# Nanobody mutations against a helix-turn-helix regulator

The target is a helix-turn-helix transcriptional regulator from Bacilli, possibly just one domain of it.

Target sequence: MSNSLGERVRQKRLSLNLTVQELAQKADVSASYIYAIESGQRGSRIEKLSKIAKALETSLPDIWPYDA

Starting nanobody, numbered sequentially along its chain: DVQLVESGGGLVQAGGSLRLSCAASGFTFSDYYMYWGRQAPGKGREWVSGIDPSGDPLAYASSVKGRFTISRDNAKNTLYLQMNNLKPEDTALYYCVKIAGPADYWVVSGRLRLYWGQGTQVTVSS

This is the structural model for those sequences.
């Protein structure tokens, strides 16, 4: 199982018992955008990823792998 | 050259307050999301909070919510962390952190690059 951005977003979303639609509404992005991010089908701007992280009650570095 | 210089740490009694500052240079500060992280002795790094380019706070760690306030002054290129009602478990080295790309940077894949300051020590005695 990949530790990708999309997989981390999906796991955090599920841990909060949120549907894709609920996360999209909370983050003020489209549901299709969340689906695309979770499946790894597209990149994104830091701005949009940060809105998703805020909606997941976490920080961007928690959902996007980084070199320590 | 990116530089992040934290200050304002020190020794404080439980229940007390401190205000941390991070002086930023070498990049257009107002274009970037900024973060505070911390590392307690013998523990891993913990993300405390972040803030968007316009000064709107992002999520706070549950352990600090309601006690800490992140802010920024883009005219002074400075990031702040106001810490109130400090507890011994807040004892840590506090780091100012910058994401490599600005807010409008398009990311396709890969790993996030972070720039860390040297940290400022906060010690809370009981």
């Amino acid at each position: 199982m990949s530790n990708s951005l999309g997989e981390r977003v999906r796991q955090k979303r599920l841990s909060l018992n949120l549907t894709v639609q609920e996360l999209a509404q909370k983050a003020d992005v489209s549901a299709s955008y969340i689906y695309a991010i979770e499946s790894g089908q597209r990149g994104s701007r830091i701005e949009k990823l940060s809105k998703i992280a805020k909606a997941l009650e976490t920080s961007l570095p928690d959902i996007w792998p980084y070199d320590a | 050259d990116v530089q992040l210089v934290e200050s304002g740490g020190g020794l404080v009694q439980a229940g007390g307050s401190l205000r941390l500052s991070c002086a930023a240079s070498g990049f257009t500060f107002s274009d970037y999301y900024m973060y505070w992280g911390r590392q307690a002795p013998g523990k891993g790094r913990e993300w405390v909070s972040g803030i968007d380019p316009s000064g709107d706070p992002l999520a706070y760690a549950s352990s600090v919510k309601g006690r800490f306030t992140i802010s920024r002054d883009n005219a002074k290129n400075t990031l702040y962390l106001q810490m109130n009602n400090l507890k011994p478990e807040d004892t840590a080295l506090y780091y100012c952190v910058k994401i490599a790309g600005p807010a409008d940077y398009w990311v396709v894949s890969g790993r996030l690059r972070l720039y860390w300051g040297q940290g400022t020590q906060v010690t809370v005695s009981s």

Nothing here has been measured: every structure and every effect on binding is a computer prediction.

## Mutant 1

Q: Does Ala103→Phe strengthen or weaken the predicted complex?

A: It does neither, and the start remains the best design so far. This CDR3 residue keeps its backbone hydrogen bond to target Glu47, a bond that needs no particular side chain. The new ring also rests against Glu47, without evident benefit.

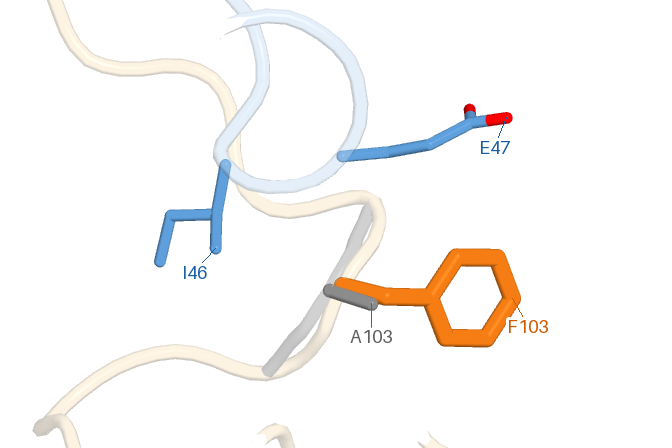
Ala103→Phe beside target Ile46 and Glu47, with the old side chain gray, the new one orange and target residues blue. Throughout, dashed lines are the polar contacts of just the one model drawn; the text follows the consensus of the predictions, so the two can differ.

## Mutant 2

Q: Is Tyr35→Ala/Leu58→Phe/Gly101→Leu/Leu112→Gly bad news for binding?

A: Yes, predicted binding suffers, and no reliable placement emerges. Originally, Tyr35 in CDR1 lies against target Ser59 and Pro61, Leu58 in CDR2 meets target Lys54, and Gly101 in CDR3 grazes target Ile46. Leu112, also in CDR3, nestles against target Pro61, Trp64 and Tyr66. Shrinking Tyr35 and Leu112 may leave this hydrophobic patch uncovered.

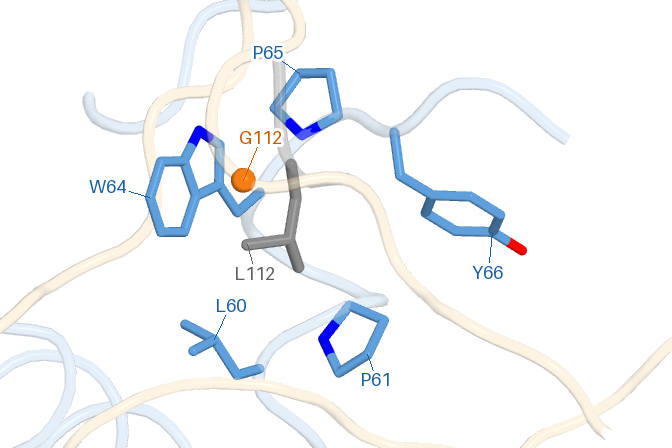
Leu112→Gly, laid onto the earlier pose, with target Pro61, Trp64 and Tyr66.

## Mutant 3

Q: Which label fits Tyr33→Gln/Pro57→Gln/Ala59→Asp/Val108→Thr: beneficial, detrimental or neutral?

A: Detrimental, by prediction, with the binding geometry left uncertain. In the start, CDR1's Tyr33 covers target Ile46, Glu47 and Ser50, while CDR3's Val108 skims target Gly43. In CDR2, the Pro57 backbone hydrogen-bonds to target Lys54, and Ala59 touches target Glu57 and Thr58. Aspartate beside that glutamate could be repelled, though any of the mutations may contribute.

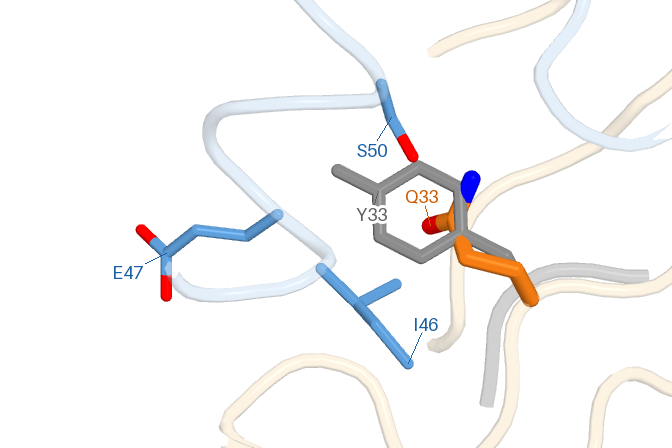
Tyr33→Gln with target Ile46, Glu47 and Ser50.

## Mutant 4

Q: Does Gly101→Leu/Asp104→Asn/Ser109→Gly tighten or loosen the modelled complex?

A: Neither. These CDR3 positions lie at the fringe of the interface. Leu101 loses glycine's faint contact with target Ile46, Asn104 brushes target Glu47 as well as Arg45, and Gly109 just reaches target Trp64, where serine had no lasting contact. Binder Tyr105 also stops leaning on Ile46. These small shifts may cancel or simply matter little.

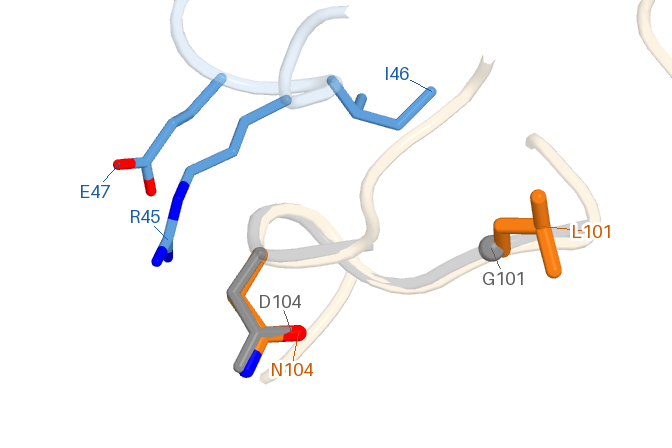
Asp104→Asn and Gly101→Leu near target Arg45, Ile46 and Glu47.

## Mutant 5

Q: Does Tyr35→Trp/Pro57→Glu/Leu58→Ile spell trouble for binding?

A: Yes, predicted binding suffers badly, and the model cannot place the nanobody with confidence. Tryptophan may be too bulky for tyrosine's space beside target Ser59 and Pro61. Losing the rigid proline and moving the branch point of residue 58 could also disturb CDR2's hold on target Lys54.

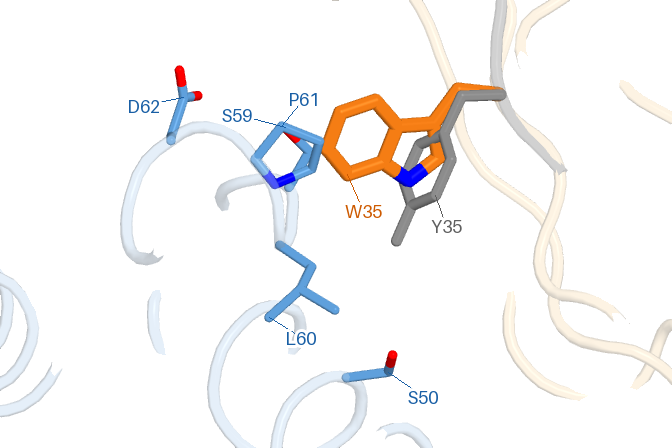
Tyr35→Trp, laid onto the earlier pose, with target Ser59, Leu60 and Pro61.

## Mutant 6

Q: Is Tyr33→Trp/Tyr35→Pro/Gly110→Val/Leu112→Pro beneficial, detrimental or neutral?

A: Strongly detrimental in the prediction, which offers no trustworthy arrangement. The backbones of binder Gly110 and Leu112 normally hydrogen-bond to target Trp64 and Pro65, respectively. Proline lacks an amide hydrogen and valine is less flexible than glycine, so that pairing may be disrupted. Both CDR1 tyrosines change too, leaving the cause unresolved.

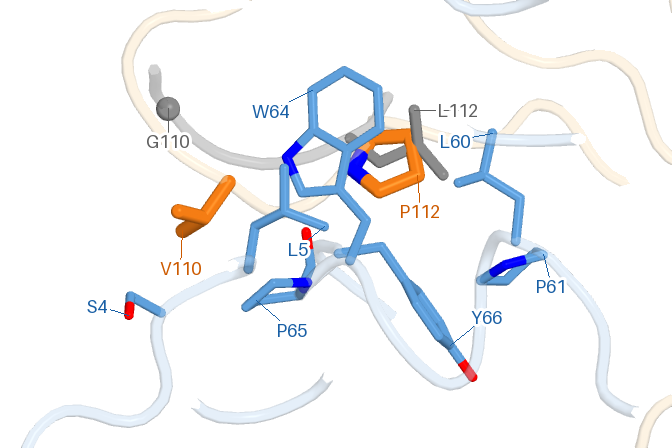
Leu112→Pro and Gly110→Val, laid onto the earlier pose, with target Pro61, Trp64, Pro65 and Tyr66.

## Mutant 7

Q: Does Tyr35→Asp/Ala59→Asp/Asp104→Ser strengthen or weaken the computed complex?

A: It weakens it greatly, and no dependable pose is found. One new carboxylate replaces the ring against target Pro61, where burying a charge would probably be costly, and the other would sit near target Glu57. Asp104 only grazes target Arg45, making its replacement a less likely cause.

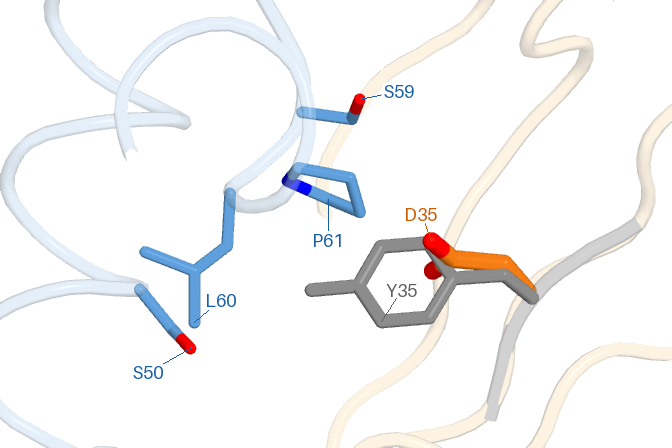
Tyr35→Asp, laid onto the earlier pose, with target Ser59, Leu60 and Pro61.

## Mutant 8

Q: Is Asp104→Asn on its own bad news for binding?

A: No, the predicted news is neutral. Both side chains make only glancing contact with target Arg45. Aspartate forms no salt bridge with it, which may be why the charge is dispensable.

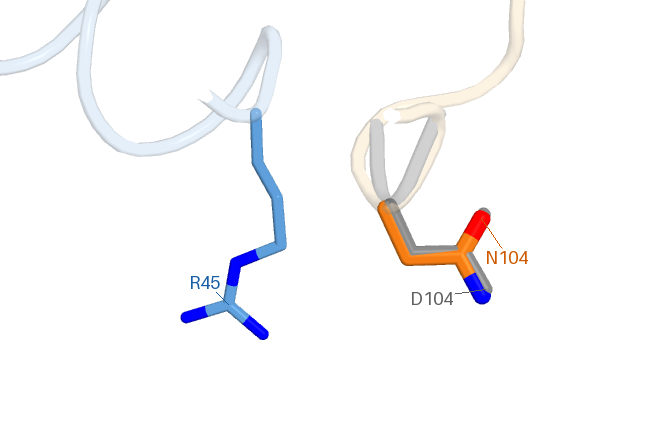
Asp104→Asn beside target Arg45.

## Mutant 9

Q: How would you label Tyr105→Leu: beneficial, detrimental or neutral?

A: Neutral, the model says. Like tyrosine, leucine at this CDR3 position sits against target Ile46 and pairs with it backbone to backbone. The aromatic ring appears unnecessary.

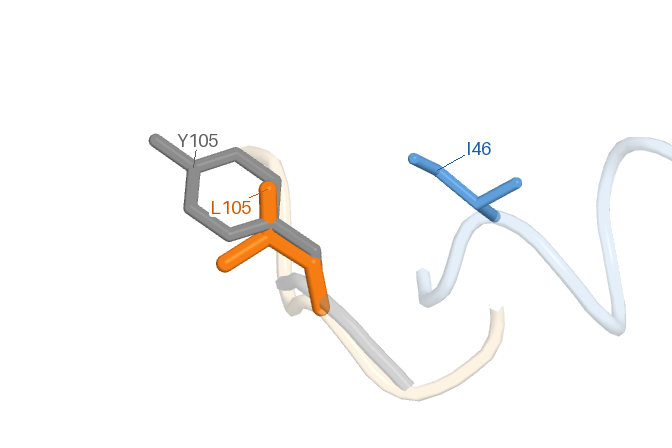
Tyr105→Leu beside target Ile46.

## Mutant 10

Q: Does Val108→Thr make the predicted complex stronger or weaker?

A: Neither. Threonine has nearly valine's shape, with a hydroxyl replacing a methyl group. Each only skims target Gly43, so the added polarity seems to have little to act on.

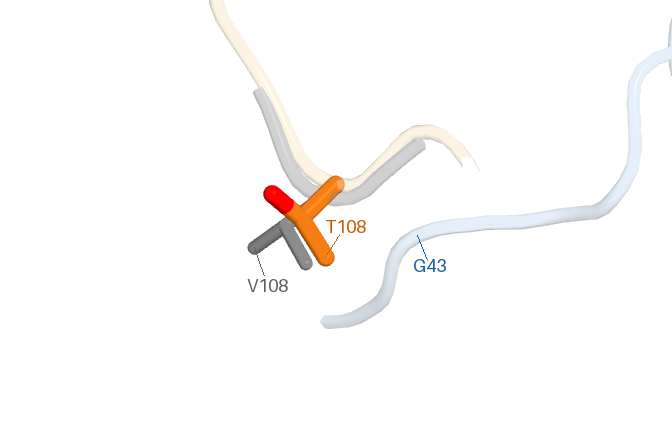
Val108→Thr near target Gly43.

## Mutant 11

Q: Does Tyr105→Thr hurt binding?

A: No, predicted binding holds steady, and the start is still the best design so far. Threonine retains both the backbone hydrogen bond and the packing with target Ile46. Since tyrosine, leucine and threonine all serve, the main chain probably matters most here.

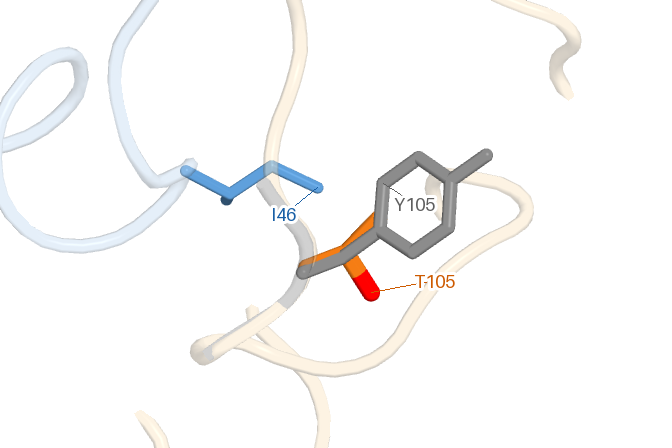
Tyr105→Thr beside target Ile46.

## Mutant 12

Q: Which describes Tyr33→Ile/Ala103→Phe/Tyr105→Leu/Trp106→Tyr: beneficial, detrimental or neutral?

A: Strongly beneficial, by prediction, making this the best design so far. In CDR3, Tyr106 gives up tryptophan's packing on target Arg45, stays against Gly43 and Ser44, and adds a hydrogen bond to the Gly43 backbone. Ile33 touches the target more lightly than tyrosine did, at Ile46, Ser50 and Leu60. Meanwhile, binder Tyr35 gains packing on target Leu60 and a hydrogen bond to its backbone, perhaps because a smaller neighbour lets it settle.

Phe103 and Leu105 make the same contacts as in their neutral single mutants. That points toward positions 33 and 106, or the combination, without singling out either.

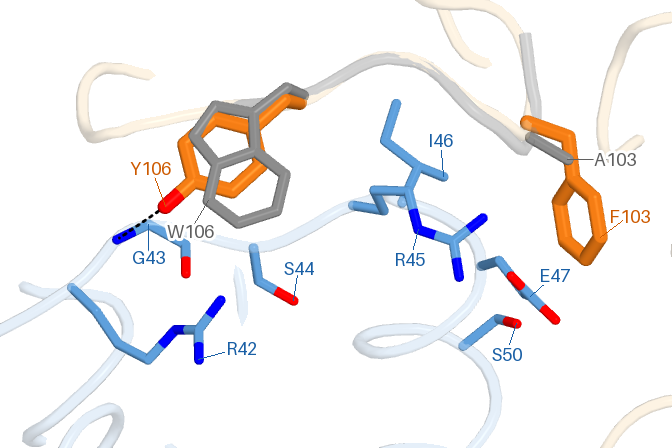
Trp106→Tyr and Ala103→Phe along the target stretch from Arg42 to Glu47.

## Mutant 13

Q: Does adding Ser109→Gly strengthen or weaken the modelled complex?

A: It strengthens it, and this becomes the best design so far. Serine has no stable contact with the target and glycine merely brushes target Trp64, so contacts hardly explain the gain. Glycine may ease a turn in CDR3, although it brought no net gain among the different residues of mutant 4.

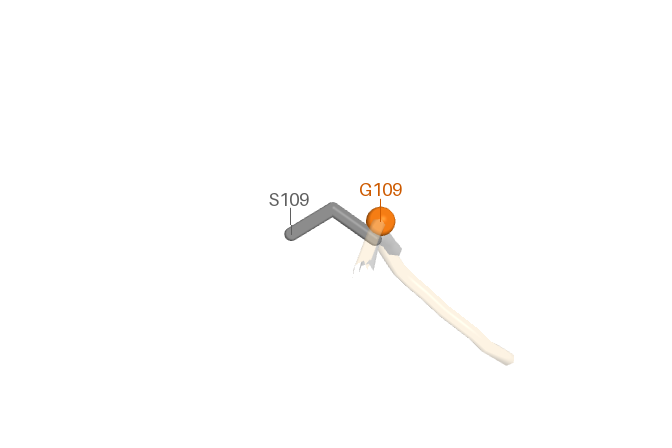
Ser109→Gly, with no target residue close enough to be drawn.

## Mutant 14

Q: Is Phe103→Ala/Asp104→Asn/Leu105→Tyr/Tyr106→Trp bad news for binding?

A: Yes, predicted binding falls, so mutant 13 stands. Trp106 regains target Arg45 but loses the hydrogen bond to target Gly43. Ala103 and Tyr105 no longer pack against target Glu47 and Ile46, respectively. New backbone bonds, from Ala103 to target Ile46 and from Asn104 to target Arg45, apparently do not compensate. Binder Ile33 is still present, which suggests that the CDR3 mutations shared in mutant 12's gain.

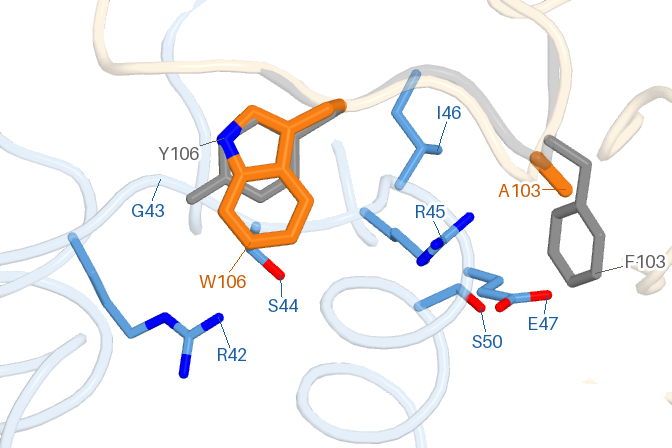
Tyr106→Trp and Phe103→Ala along the target stretch from Arg42 to Glu47.

## Mutant 15

Q: Would you call Gly110→Thr/Leu112→Val/Leu114→Arg beneficial, detrimental or neutral?

A: Strongly detrimental, according to the model, which finds no convincing way to seat the nanobody. Threonine may strain the backbone that bonds to target Trp64, and valine has less reach than leucine toward target Pro61, Trp64 and Tyr66. Arginine puts a charge where CDR3's Leu114 rested on Tyr66. Any of these could loosen the grip.

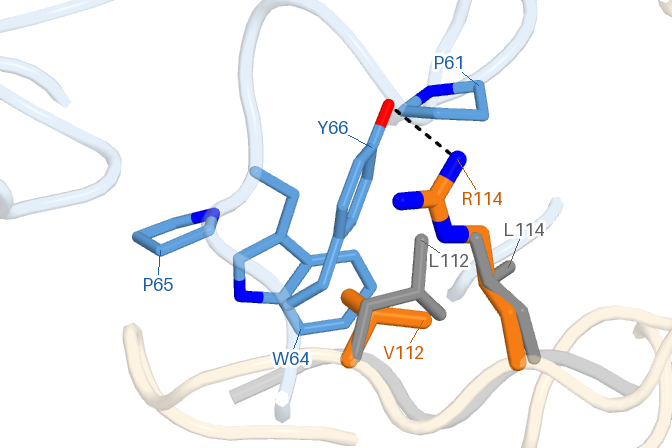
Leu112→Val and Leu114→Arg with target Pro61, Trp64, Pro65 and Tyr66.

## Mutant 16

Q: Does Ala59→Leu/Arg111→Ser/Leu112→His tighten or loosen the predicted complex?

A: It loosens it, and mutant 13 remains the best design so far. Ser111 in CDR3 trades arginine's salt bridge with target Asp67 for a hydrogen bond and stops packing on target Pro65. His112 adds hydrogen bonds to the target backbone at Trp64, Pro65 and Asp67, but leaves Pro61. Leu59 shifts from target Glu57 toward Ser59.

Elsewhere, binder Trp47 loses target Tyr66 and hydrogen-bonds to Ser59, while binder Leu58 and Ile99 reach target Ser50 and Pro61, respectively. The added contacts seem a poor exchange for the charge pair and leucine's hydrophobic fit.

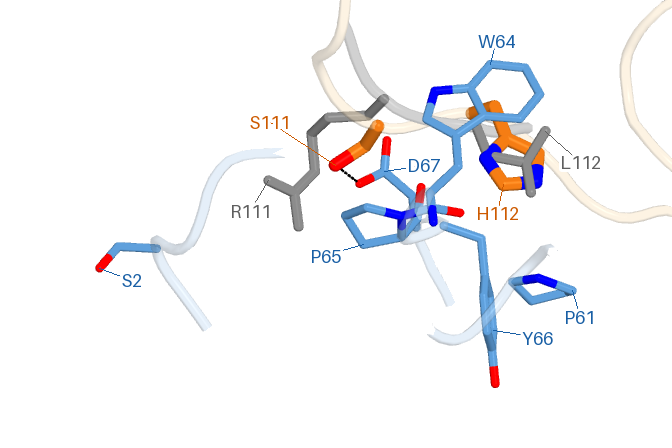
Leu112→His and Arg111→Ser with target Pro61, Trp64, Pro65, Tyr66 and Asp67.

## Mutant 17

Q: Does Gly101→Leu/Asp104→Asn/Val108→Thr spell trouble for binding?

A: No, good news: predicted binding rises, giving a new best design so far. Leu101 now packs against target Ile46, which glycine only grazed. Asn104 lightly touches target Arg45 and Glu47, and Thr108 skims target Met1, Ser2 and Gly43. Binder Leu105 and Arg111 stop packing on target Ile46 and Tyr66, respectively.

Leucine's hydrophobic contact is a plausible contributor, and it was absent in neutral mutant 4. Still, each mutation here appeared earlier in a neutral mutant, so the gain may depend on their combination and surroundings.

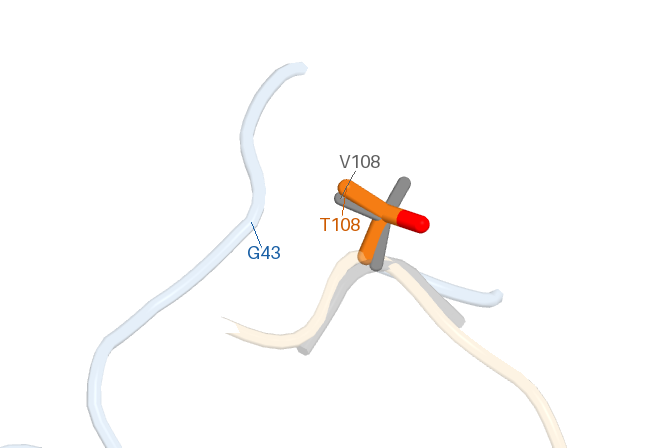
Val108→Thr near target Gly43.

## What this target favors

Mutant 17 is the best overall, with a confidently modelled interface and much better predicted binding than the start. It carries Tyr33→Ile/Gly101→Leu/Ala103→Phe/Asp104→Asn/Tyr105→Leu/Trp106→Tyr/Val108→Thr/Ser109→Gly.

Final sequence: DVQLVESGGGLVQAGGSLRLSCAASGFTFSDYIMYWGRQAPGKGREWVSGIDPSGDPLAYASSVKGRFTISRDNAKNTLYLQMNNLKPEDTALYYCVKIALPFNLYVTGGRLRLYWGQGTQVTVSS

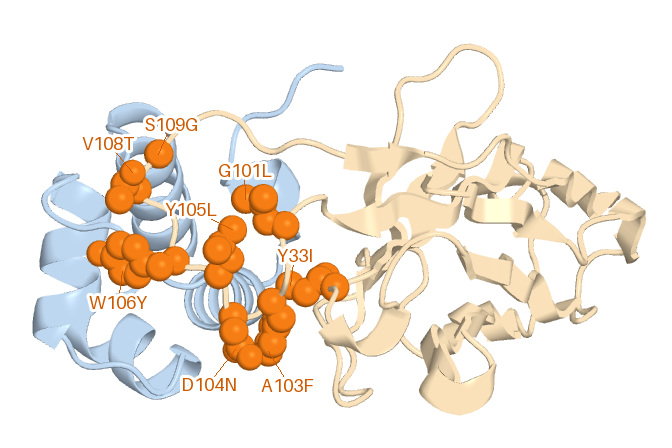
The final complex, with the target pale blue, the binder pale orange and side chains that differ from the start as orange spheres.

The predictions favor a CDR3 that pairs its backbone with the target's: binder residues 103, 105 and 107 with target Glu47, Ile46 and Ser44, and residue 112 with target Pro65. Around this, they favor hydrophobic Leu101 and Val107 against target Ile46, Tyr106 bonding to target Gly43, and flexible glycines at 109 and 110. Positions 104, 105 and 108 tolerate the substitutions tried singly.

The target's Pro61, Trp64 and Tyr66 patch appears to want aromatic and aliphatic cover from binder Tyr35, framework Trp47, Leu112 and Leu114, with Arg111 supplying a positive charge for target Asp67. Isoleucine at binder position 33 accompanies a closer fit of Tyr35 to target Leu60. In CDR2, Pro57 and Leu58 hold target Lys54, while small, uncharged Ala59 sits beside target Glu57.

The predictions argue against replacing binder Tyr35 or Leu112, adding a branched side chain at 110, or placing an acid at 59. Every mutant that did so fared worse, though always alongside other mutations, so the individual costs remain inferences.